A tyrosine on a surface loop is the landmark of this site on an anti-sigma-factor antagonist protein from Gammaproteobacteria. The binder, an antibody Fv, meets it with both chains. All structures and binding effects here come from computation rather than measurement.

Target: MGVKTQVNDGVVNIYIKGNFDISCYDDFNRTLNEHLDSASKFVIDLSETTYMDSSALGMLLLLREKTGGNPAKIEFTNVTPEVMNILKVAKFDQLFTIV

Starting design: VH: QVQLVQSGAEVKKPGSSVKVSCKASGGSIKHHNISWVRQAPGQGLEYLGEVVPIFDFANYNKKFKGRVTITADKSTSTAYMELSSLRSEDTAVYYCARLKVPYDDTDGGRAYWGQGTMVTVSS VL: DVVMTQSPLSLPVTLGQPASISCRSSQSLQLSNGDSRLNWFQQRPGQSPRRLIYKASNRASGVPDRFSGSGSGTDFTLKISRVEAEDVGVYYCMQEFGLIFTFGQGTKLEIK

The two are predicted to dock like this:
């Protein structure tokens, strides 16, 4: 379980498998730092994410900050009902584009 | 082995505020959520909220939102809980804790609790 | 909010006999992978709580095997196969399914 990254045409696709929690931080932060200057967009694929907690929300806020708060730079895709509920409770659907 | 050491007992008047500290020794709090839980005399445990120190991000139980502020100072490995507009029913032992277990079970499912801080609110 | 309801609230037990504590949640704590985000804590008199069980059935490190947890979804049980004098205290279930954790009311275990 963990964080996987694929870059296609300047789009950085980040796949998070299993729990999205503090154990993801090192991989998530490394991916962000490696691609921040070159990426046209970050796409966070949550299709295999079973749970996320406050640490995950913090990581997403870090990404938003590092991309200058530009909603065109960040997209969530394949969000499960469980994860969608967490994002909505935290009002992140007001901060991010969720497809 | 992490130990959470809290600040000492406090006696406060209604309407005032209290700020309890929670210092980690034997490890950093940077990558760990710090929760706050209280227990009124003879009563059960009640969750107040948590801070994620690496992001300075906190979530609060809505019962306490507006009166509680939970923060962290990564450089000193110390978390803080401040409760304002104190009432007599806020008299309790306040605990800090590392409650969240990483999914990969690296700590063997252990929770770490501070020793507790008695806060007495009396007129 | 997820409401956690324990029963019984008071549990007198004879030394060496089994004990069973029930915890029910107002909504399912089960993730799509089948895990339930349910914890059991023990608080001995005058002490801070300690975790006994996480994910409904996993014993925390250092917890004696006479403690076991079971259940999934909304109904959970903590069992002590043979109660010892050191088991006196209050037992709490806690959910960590939501962003905000909630505890049951507690079950006071006493030796009769």
């Amino acid at each position: 379980m963990g964080v996987k990254t694929q870059v296609n045409d300047g789009v950085v696709n980040i796949y998070i498998k299993g729990n999205f929690d503090i154990s993801c931080y090192d991989d998530f932060n490394r991916t962000l730092n490696e691609h921040l200057d070159s990426a046209s967009k970050f796409v966070i694929d949550l299709s295999e994410t079973t749970y996320m907690d406050s640490s995950a929300l913090g990581m997403l806020l870090l990404l938003r900050e590092k991309t200058g708060g530009n909603p065109a730079k960040i997209e969530f895709t394949n969000v499960t009902p469980e994860v969608m509920n967490i994002l909505k409770v935290a009002k992140f659907d007001q901060l991010f584009t969720i497809v | 082995q992490v130990q959470l050491v809290q600040s000492g007992a406090e006696v406060k008047k209604p309407g005032s505020s209290v700020k309890v500290s929670c210092k980690a020794s034997g490890g950093s709090i940077k990558h760990h959520n710090i929760s706050w839980v209280r227990q009124a005399p003879g009563q059960g445990l009640e969750y107040l909220g948590e801070v994620v120190p690496i992001f300075d991000f906190a979530n609060y139980n809505k019962k306490f939102k507006g009166r509680v502020t939970i923060t962290a100072d990564k450089s000193t490995s110390t978390a803080y809980m401040e409760l304002s507009s104190l009432r007599s029913e806020d008299t309790a032992v306040y605990y800090c804790a590392r409650l969240k277990v990483p999914y990969d079970d690296t700590d063997g499912g252990r929770a770490y609790w501070g020793q507790g801080t008695m806060v007495t609110v009396s007129s | 909010d997820v409401v956690m309801t324990q029963s019984p609230l008071s549990l007198p037990v004879t030394l060496g006999q089994p004990a069973s504590i029930s915890c029910r949640s107002s909504q399912s704590l089960q993730l799509s992978n089948g895990d339930s985000r349910l914890n059991w804590f023990q608080q001995r008199p005058g002490q801070s709580p300690r975790r006994l069980i996480y994910k409904a059935s996993n014993r925390a490190s250092g917890v004696p095997d006479r403690f076991s947890g079971s259940g999934s979804g909304t109904d959970f049980t903590l069992k002590i196969s043979r109660v010892e004098a050191e088991d006196v205290g209050v037992y709490y279930c806690m959910q960590e399914f939501g962003l905000i954790f909630t505890f049951g009311q507690g079950t006071k275990l006493e030796i009769k």

Numbering runs sequentially along each chain, without an antibody scheme. Binder residues are labelled heavy or light, and all others belong to the target.

The tyrosine, Y51, lies against light L31 and light R37, with the acidic D53 nearby. CDR-H2 covers helical surface around Y25 and from S54 to L62, while CDR-H3 reaches N19 and D21. Each mutant is built from and compared with the baseline, the best design so far, and its changes carry forward only if it comes out ahead.

## Mutant 1: CDR-H3

Heavy Y103->K leaves the prediction about level. The tyrosine rests against target M1 and N19 and makes a backbone hydrogen bond to D21. Lysine only grazes this area, which suggests that the aromatic packing contributes little.

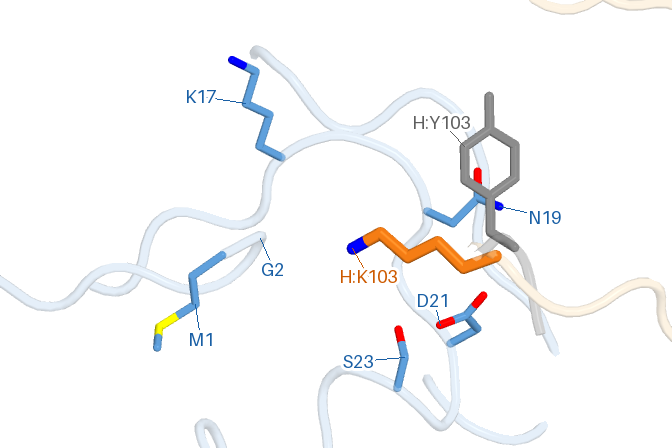
Heavy Y103->K, with the old side chain in gray, the new in orange, and target residues including M1, N19 and D21 in blue. Each close-up shows one of several predicted models, with close polar atoms joined by dashes; some don't hold up in repeat predictions, and the text doesn't count them.

## Mutant 2: CDR-H3

Heavy Y103->S comes out ahead in the prediction and becomes the baseline. Serine keeps the backbone bond to target D21 and adds side-chain hydrogen bonds to N19 and D21. Heavy P102 replaces heavy H31 against I22, and heavy D104 meets S23. The small residue may let the loop settle more comfortably.

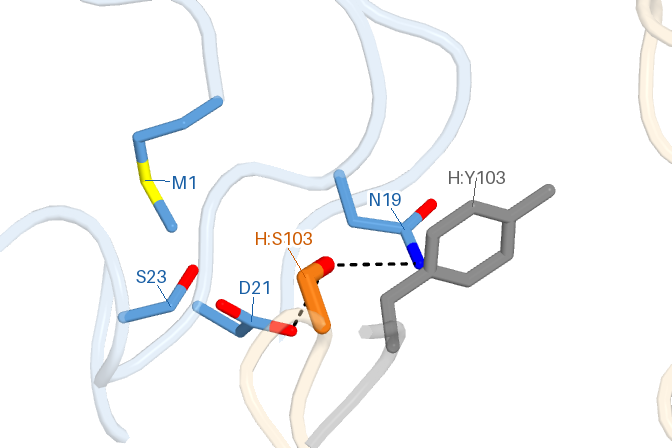
Heavy Y103->S beside target M1, N19, D21 and S23.

## Mutant 3: CDR-H2

With heavy I54->W, the modelled interaction gets weaker. Tryptophan retains the packing against target Y25 and adds a hydrogen bond to it, but heavy K100 loses its bond to Y51 and heavy S103 its bond to N19. The bulky ring may shift the wider fit.

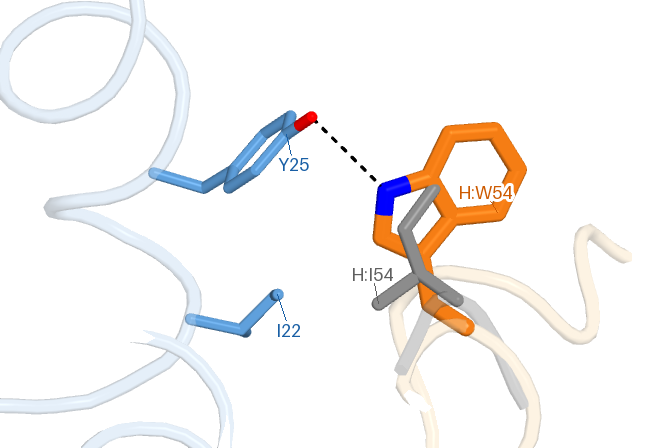
Heavy I54->W near target I22 and Y25.

## Mutant 4: CDR-H3

Heavy P102->H/S103->E/D104->N makes little predicted difference. The outer positions still touch target I22 and S23. Glutamate gives up serine's side-chain bonds and brings negative charge near D21, costs that new packing against N19, and of heavy F55 against I22, may offset.

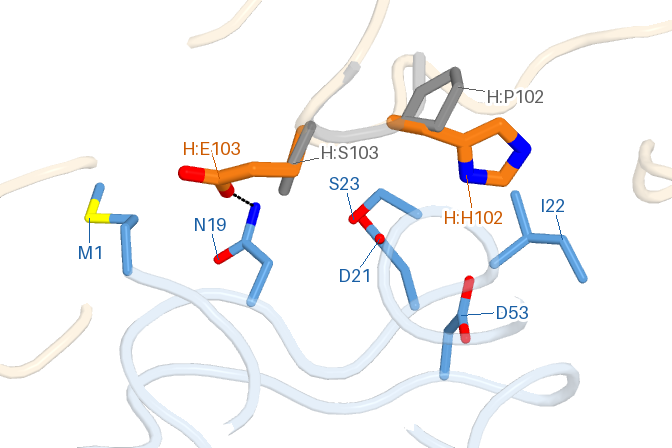
Heavy P102->H/S103->E with target N19, D21, I22 and S23.

## Mutant 5: CDR-H2

Heavy F55->N roughly ties with the baseline in the prediction. Phenylalanine spans target Y25, S55, G58 and M59, whereas asparagine touches only G58. At Y51, a backbone bond from light F97 appears as the bond from heavy K100 disappears. The ring seems less important than its broad contact suggests.

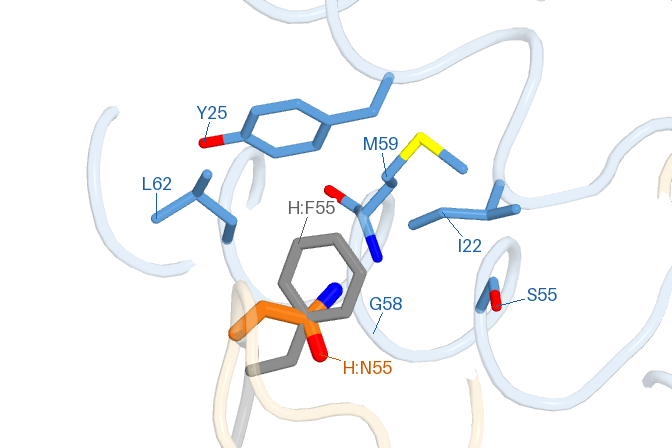
Heavy F55->N facing target Y25, S55, G58 and M59.

## Mutant 6: CDR-H3

The modelled interaction gets stronger with heavy K100->R, which is carried forward. Both residues hydrogen-bond to target Y51 and form a salt bridge with D53, and heavy S103 actually loses its bond to N19. The contacts alone do not explain the gain, though arginine's flat, broad charged group may bridge Y51 and D53 with better geometry.

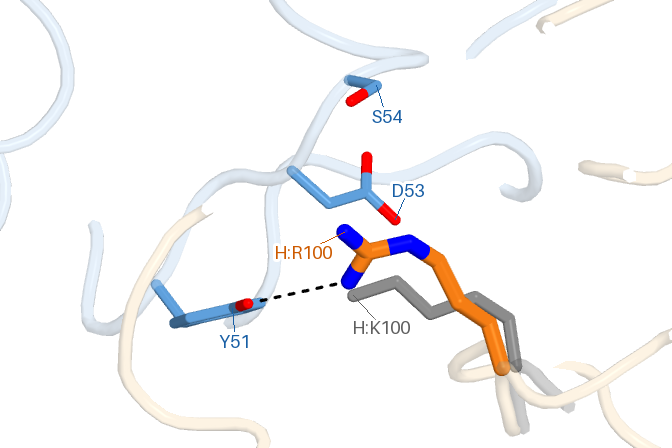
Heavy K100->R beside target Y51, D53 and S54.

## Mutant 7: CDR-H3

Heavy S103->K leaves the modelled interaction essentially unchanged. The side-chain bond to target D21 goes, while the backbone bond stays. Serine's hydroxyl therefore appears dispensable in this baseline.

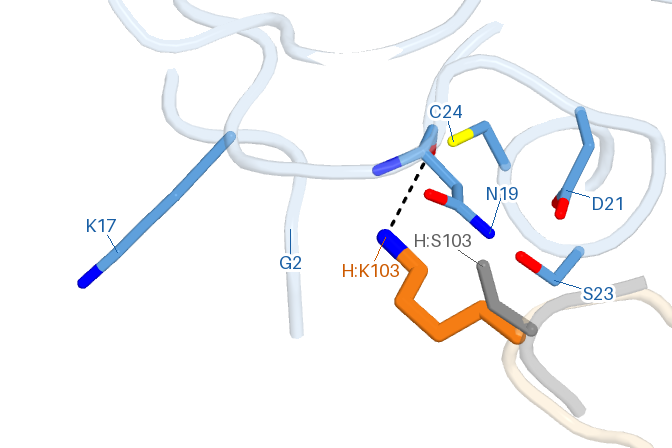
Heavy S103->K near target N19, D21 and S23.

## Mutant 8: CDR-H2 and CDR-H3

Heavy N59->D/R100->K/P102->T comes out behind in the prediction. Aspartate preserves the hydrogen bond to target S54, and threonine touches D21 as well as I22. Lysine holds the D53 salt bridge but misses Y51. Undoing the arginine change is a plausible cause, although the other changes may contribute.

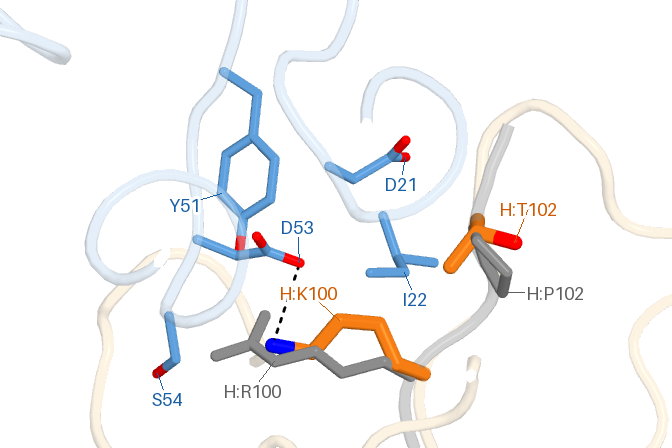
Heavy R100->K/P102->T with target D21, I22, Y51 and D53.

## Mutant 9: the heavy CDRs

With heavy N33->S/F57->Y/S103->R, the design comes out ahead in the prediction and becomes the baseline. Heavy S33 loses the hydrogen bond to target S55, heavy Y57 covers the same residues as phenylalanine, and heavy R103 keeps only the backbone bond to D21. Heavy H31 and heavy F55 gain contact with I22 while leaving Y25 and L62, respectively. These exchanges offer no clear explanation, and no single change can take the credit.

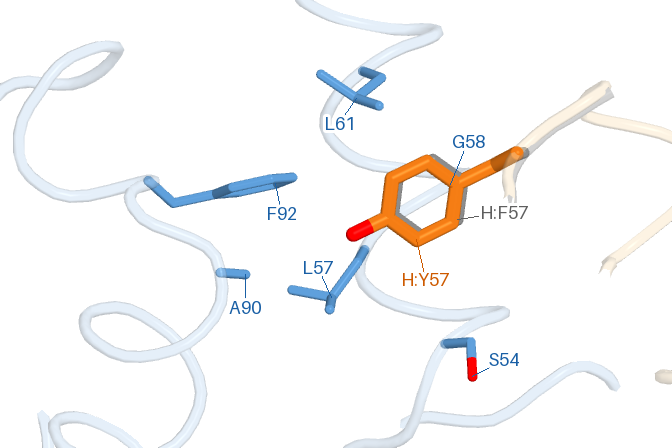
Heavy F57->Y against target S54, L57, G58 and L61.

## Mutant 10: CDR-H2 and CDR-H3

Heavy F55->S/R100->N/R103->D makes the modelled interaction much weaker. Serine reaches only target G58 and L61, and asparagine loses both the Y51 bond and the D53 salt bridge. Aspartate gains a bond to N19, but heavy E50, heavy V52 and heavy I54 all lose packing. Removing positive charge near D21 and D53 while thinning the helix contacts may be too much at once.

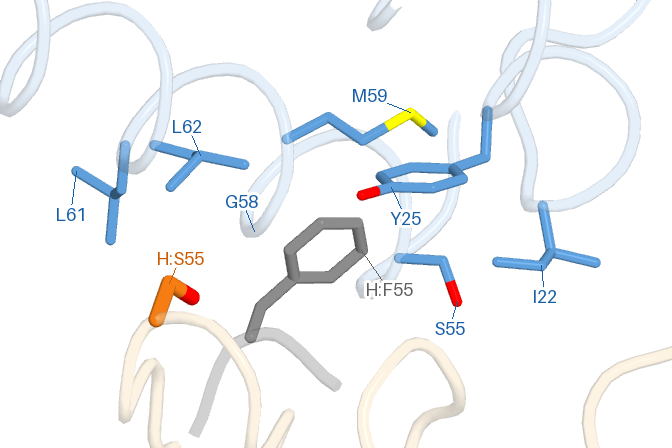
Heavy F55->S near target Y25, S55, G58 and L61.

## Mutant 11: CDR-H2

The prediction hardly moves with heavy Y57->F, so tyrosine stays. Either ring lies across target S54, L57, G58 and L61, although heavy N59 loses its bond to S54 here. This reversal suggests that the tyrosine hydroxyl is not the main source of the gain in mutant 9.

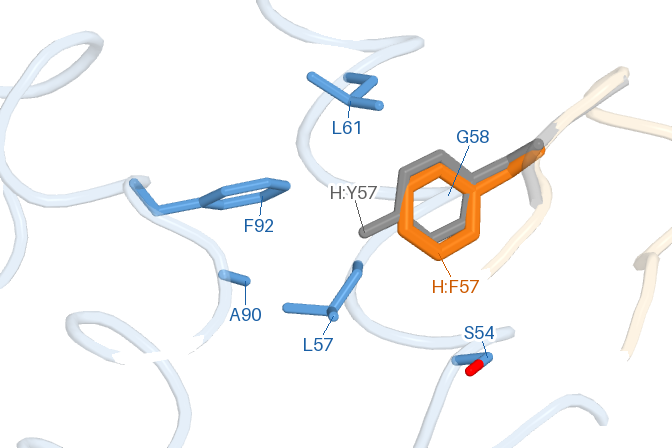
Heavy Y57->F beside target S54, L57, G58 and L61.

## Mutant 12: CDR-H2, CDR-H3 and CDR-L3

Heavy F55->P/heavy R100->L/light G98->A falls behind in the prediction. Proline retains most of the ring's contacts, and alanine makes no lasting contact where glycine brushed target Y51 and I86. Leucine still touches D53 but can neither pair with its charge nor hydrogen-bond to Y51. That loss is a likely contributor, though it is not isolated.

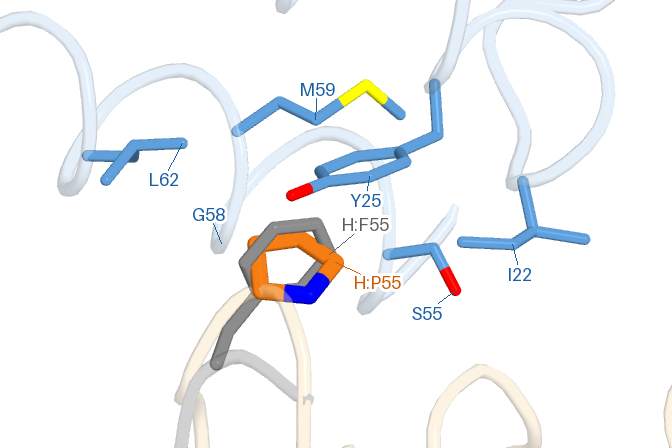
Heavy F55->P facing target Y25, S55, G58 and M59.

## Mutant 13: CDR-H1, CDR-H2 and CDR-L3

Heavy H31->F/heavy F55->H/light L99->K comes out far behind in the prediction. In the baseline, both heavy positions touch target I22 and light L99 meets L57. The mutant cannot be placed reliably on the target, so its contacts are unknown. A charged lysine beside nonpolar L57 is one possible cause.

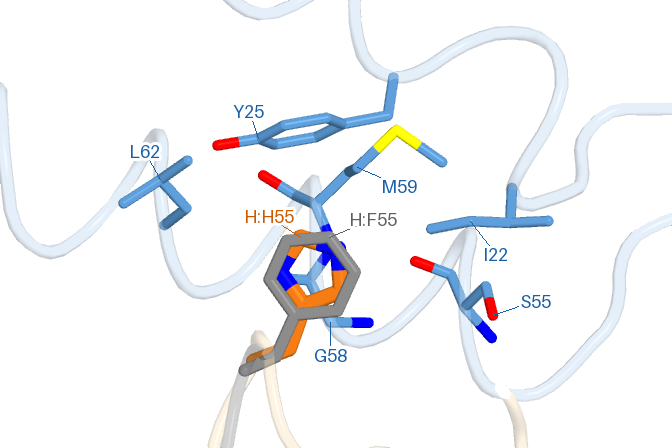
Heavy F55->H, with the mutant laid onto the baseline's pose, near target I22, Y25 and M59.

## Mutant 14: CDR-L1

Light S32->R gives about the same predicted result. Serine skims target T50 and E82, whereas arginine bonds to the backbone of S47 and T49 and rests on T80. The cost of immobilizing a long, flexible side chain may cancel these gains.

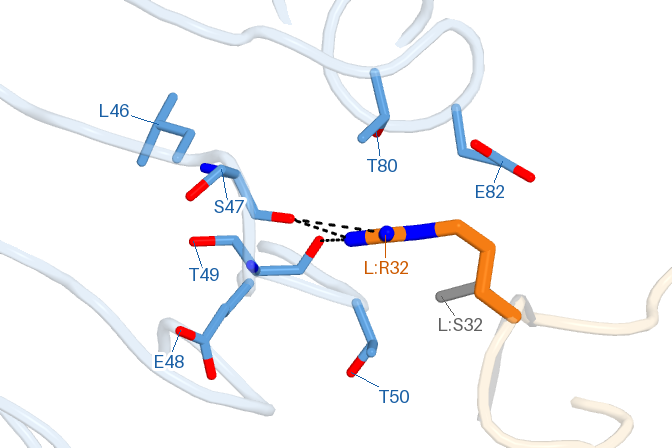
Light S32->R with target S47, T49, T50, T80 and E82.

## Mutant 15: CDR-L3

After light L99->W, the modelled interaction gets weaker. Leucine touches target L57, while tryptophan also reaches D53, S54, I86 and V89, and heavy N59 loses its bond to S54. The large ring may crowd this region, so wider contact need not mean a better fit.

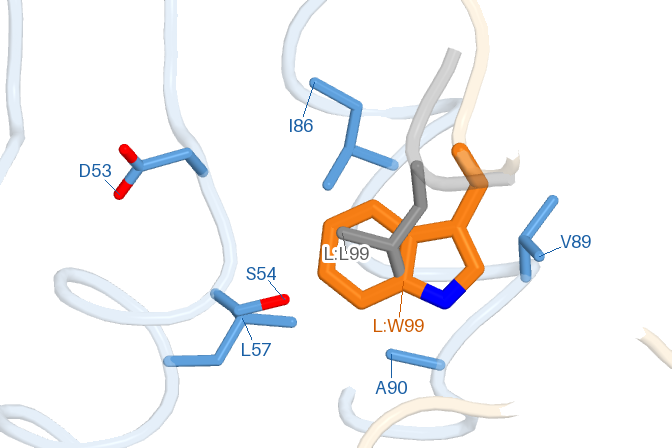
Light L99->W among target D53, S54, L57, I86 and V89.

## Mutant 16: CDR-H2 and CDR-L1

Heavy F55->V/light S32->G/light R37->Q stays about even in the prediction. Valine still meets target Y25, G58 and M59, glycine makes no steady contact, and glutamine largely withdraws from Y51. Heavy R100 also loses its Y51 bond but keeps the D53 salt bridge, hinting that the charge pair matters more.

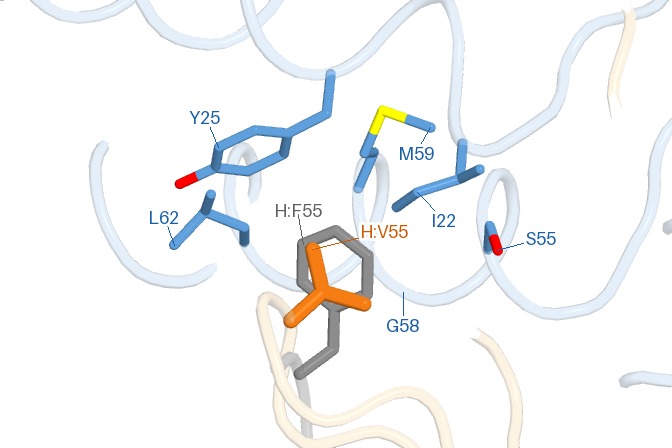
Heavy F55->V beside target Y25, G58 and M59.

## Mutant 17: CDR-H2

Heavy N59->L has no clear effect on the modelled interaction. Leucine replaces the hydrogen bond to target S54 with simple packing, so that bond appears optional.

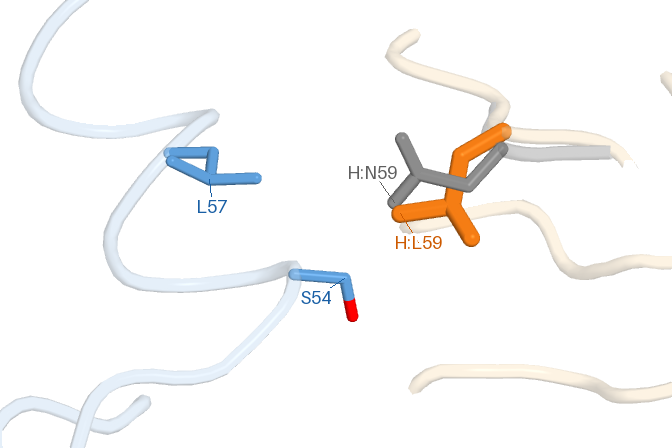
Heavy N59->L near target S54 and L57.

## The resulting design

Mutant 9 is the best overall and comes out far ahead of the start in the prediction. Relative to the start, it carries heavy N33->S/F57->Y/K100->R/Y103->R.

Final design: VH: QVQLVQSGAEVKKPGSSVKVSCKASGGSIKHHSISWVRQAPGQGLEYLGEVVPIFDYANYNKKFKGRVTITADKSTSTAYMELSSLRSEDTAVYYCARLRVPRDDTDGGRAYWGQGTMVTVSS VL: DVVMTQSPLSLPVTLGQPASISCRSSQSLQLSNGDSRLNWFQQRPGQSPRRLIYKASNRASGVPDRFSGSGSGTDFTLKISRVEAEDVGVYYCMQEFGLIFTFGQGTKLEIK

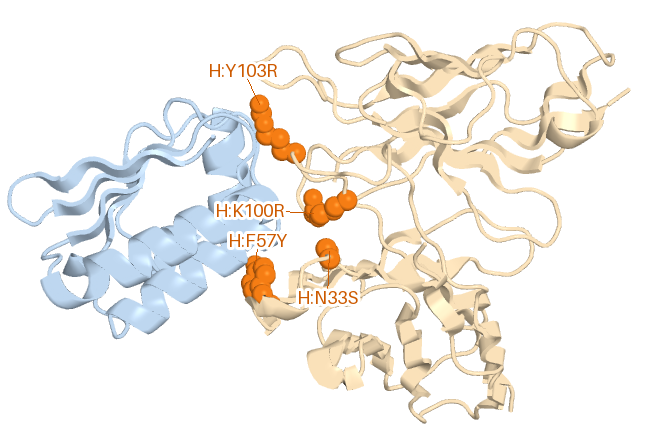
The whole final complex, with the target pale blue, the binder pale orange and the side chains that differ from the start as orange spheres.

The predictions favor arginine at heavy 100, paired with target D53 and within reach of Y51, which the light chain surrounds. On the helical surface, they accept either phenylalanine or tyrosine at heavy 57, over L57 and L61. They prefer medium-sized aliphatic residues to tryptophan at heavy 54, against Y25, and at light 99, against L57.

Other positions are more permissive. Heavy 103 can keep its backbone bond to D21 with serine, lysine or arginine, heavy 55 can do without its ring, and heavy 59 accepts leucine. Besides the oversized rings, the predictions argue against removing the positive charge at heavy 100 or introducing one at light 99, although both of these warnings rest on mutants with several changes.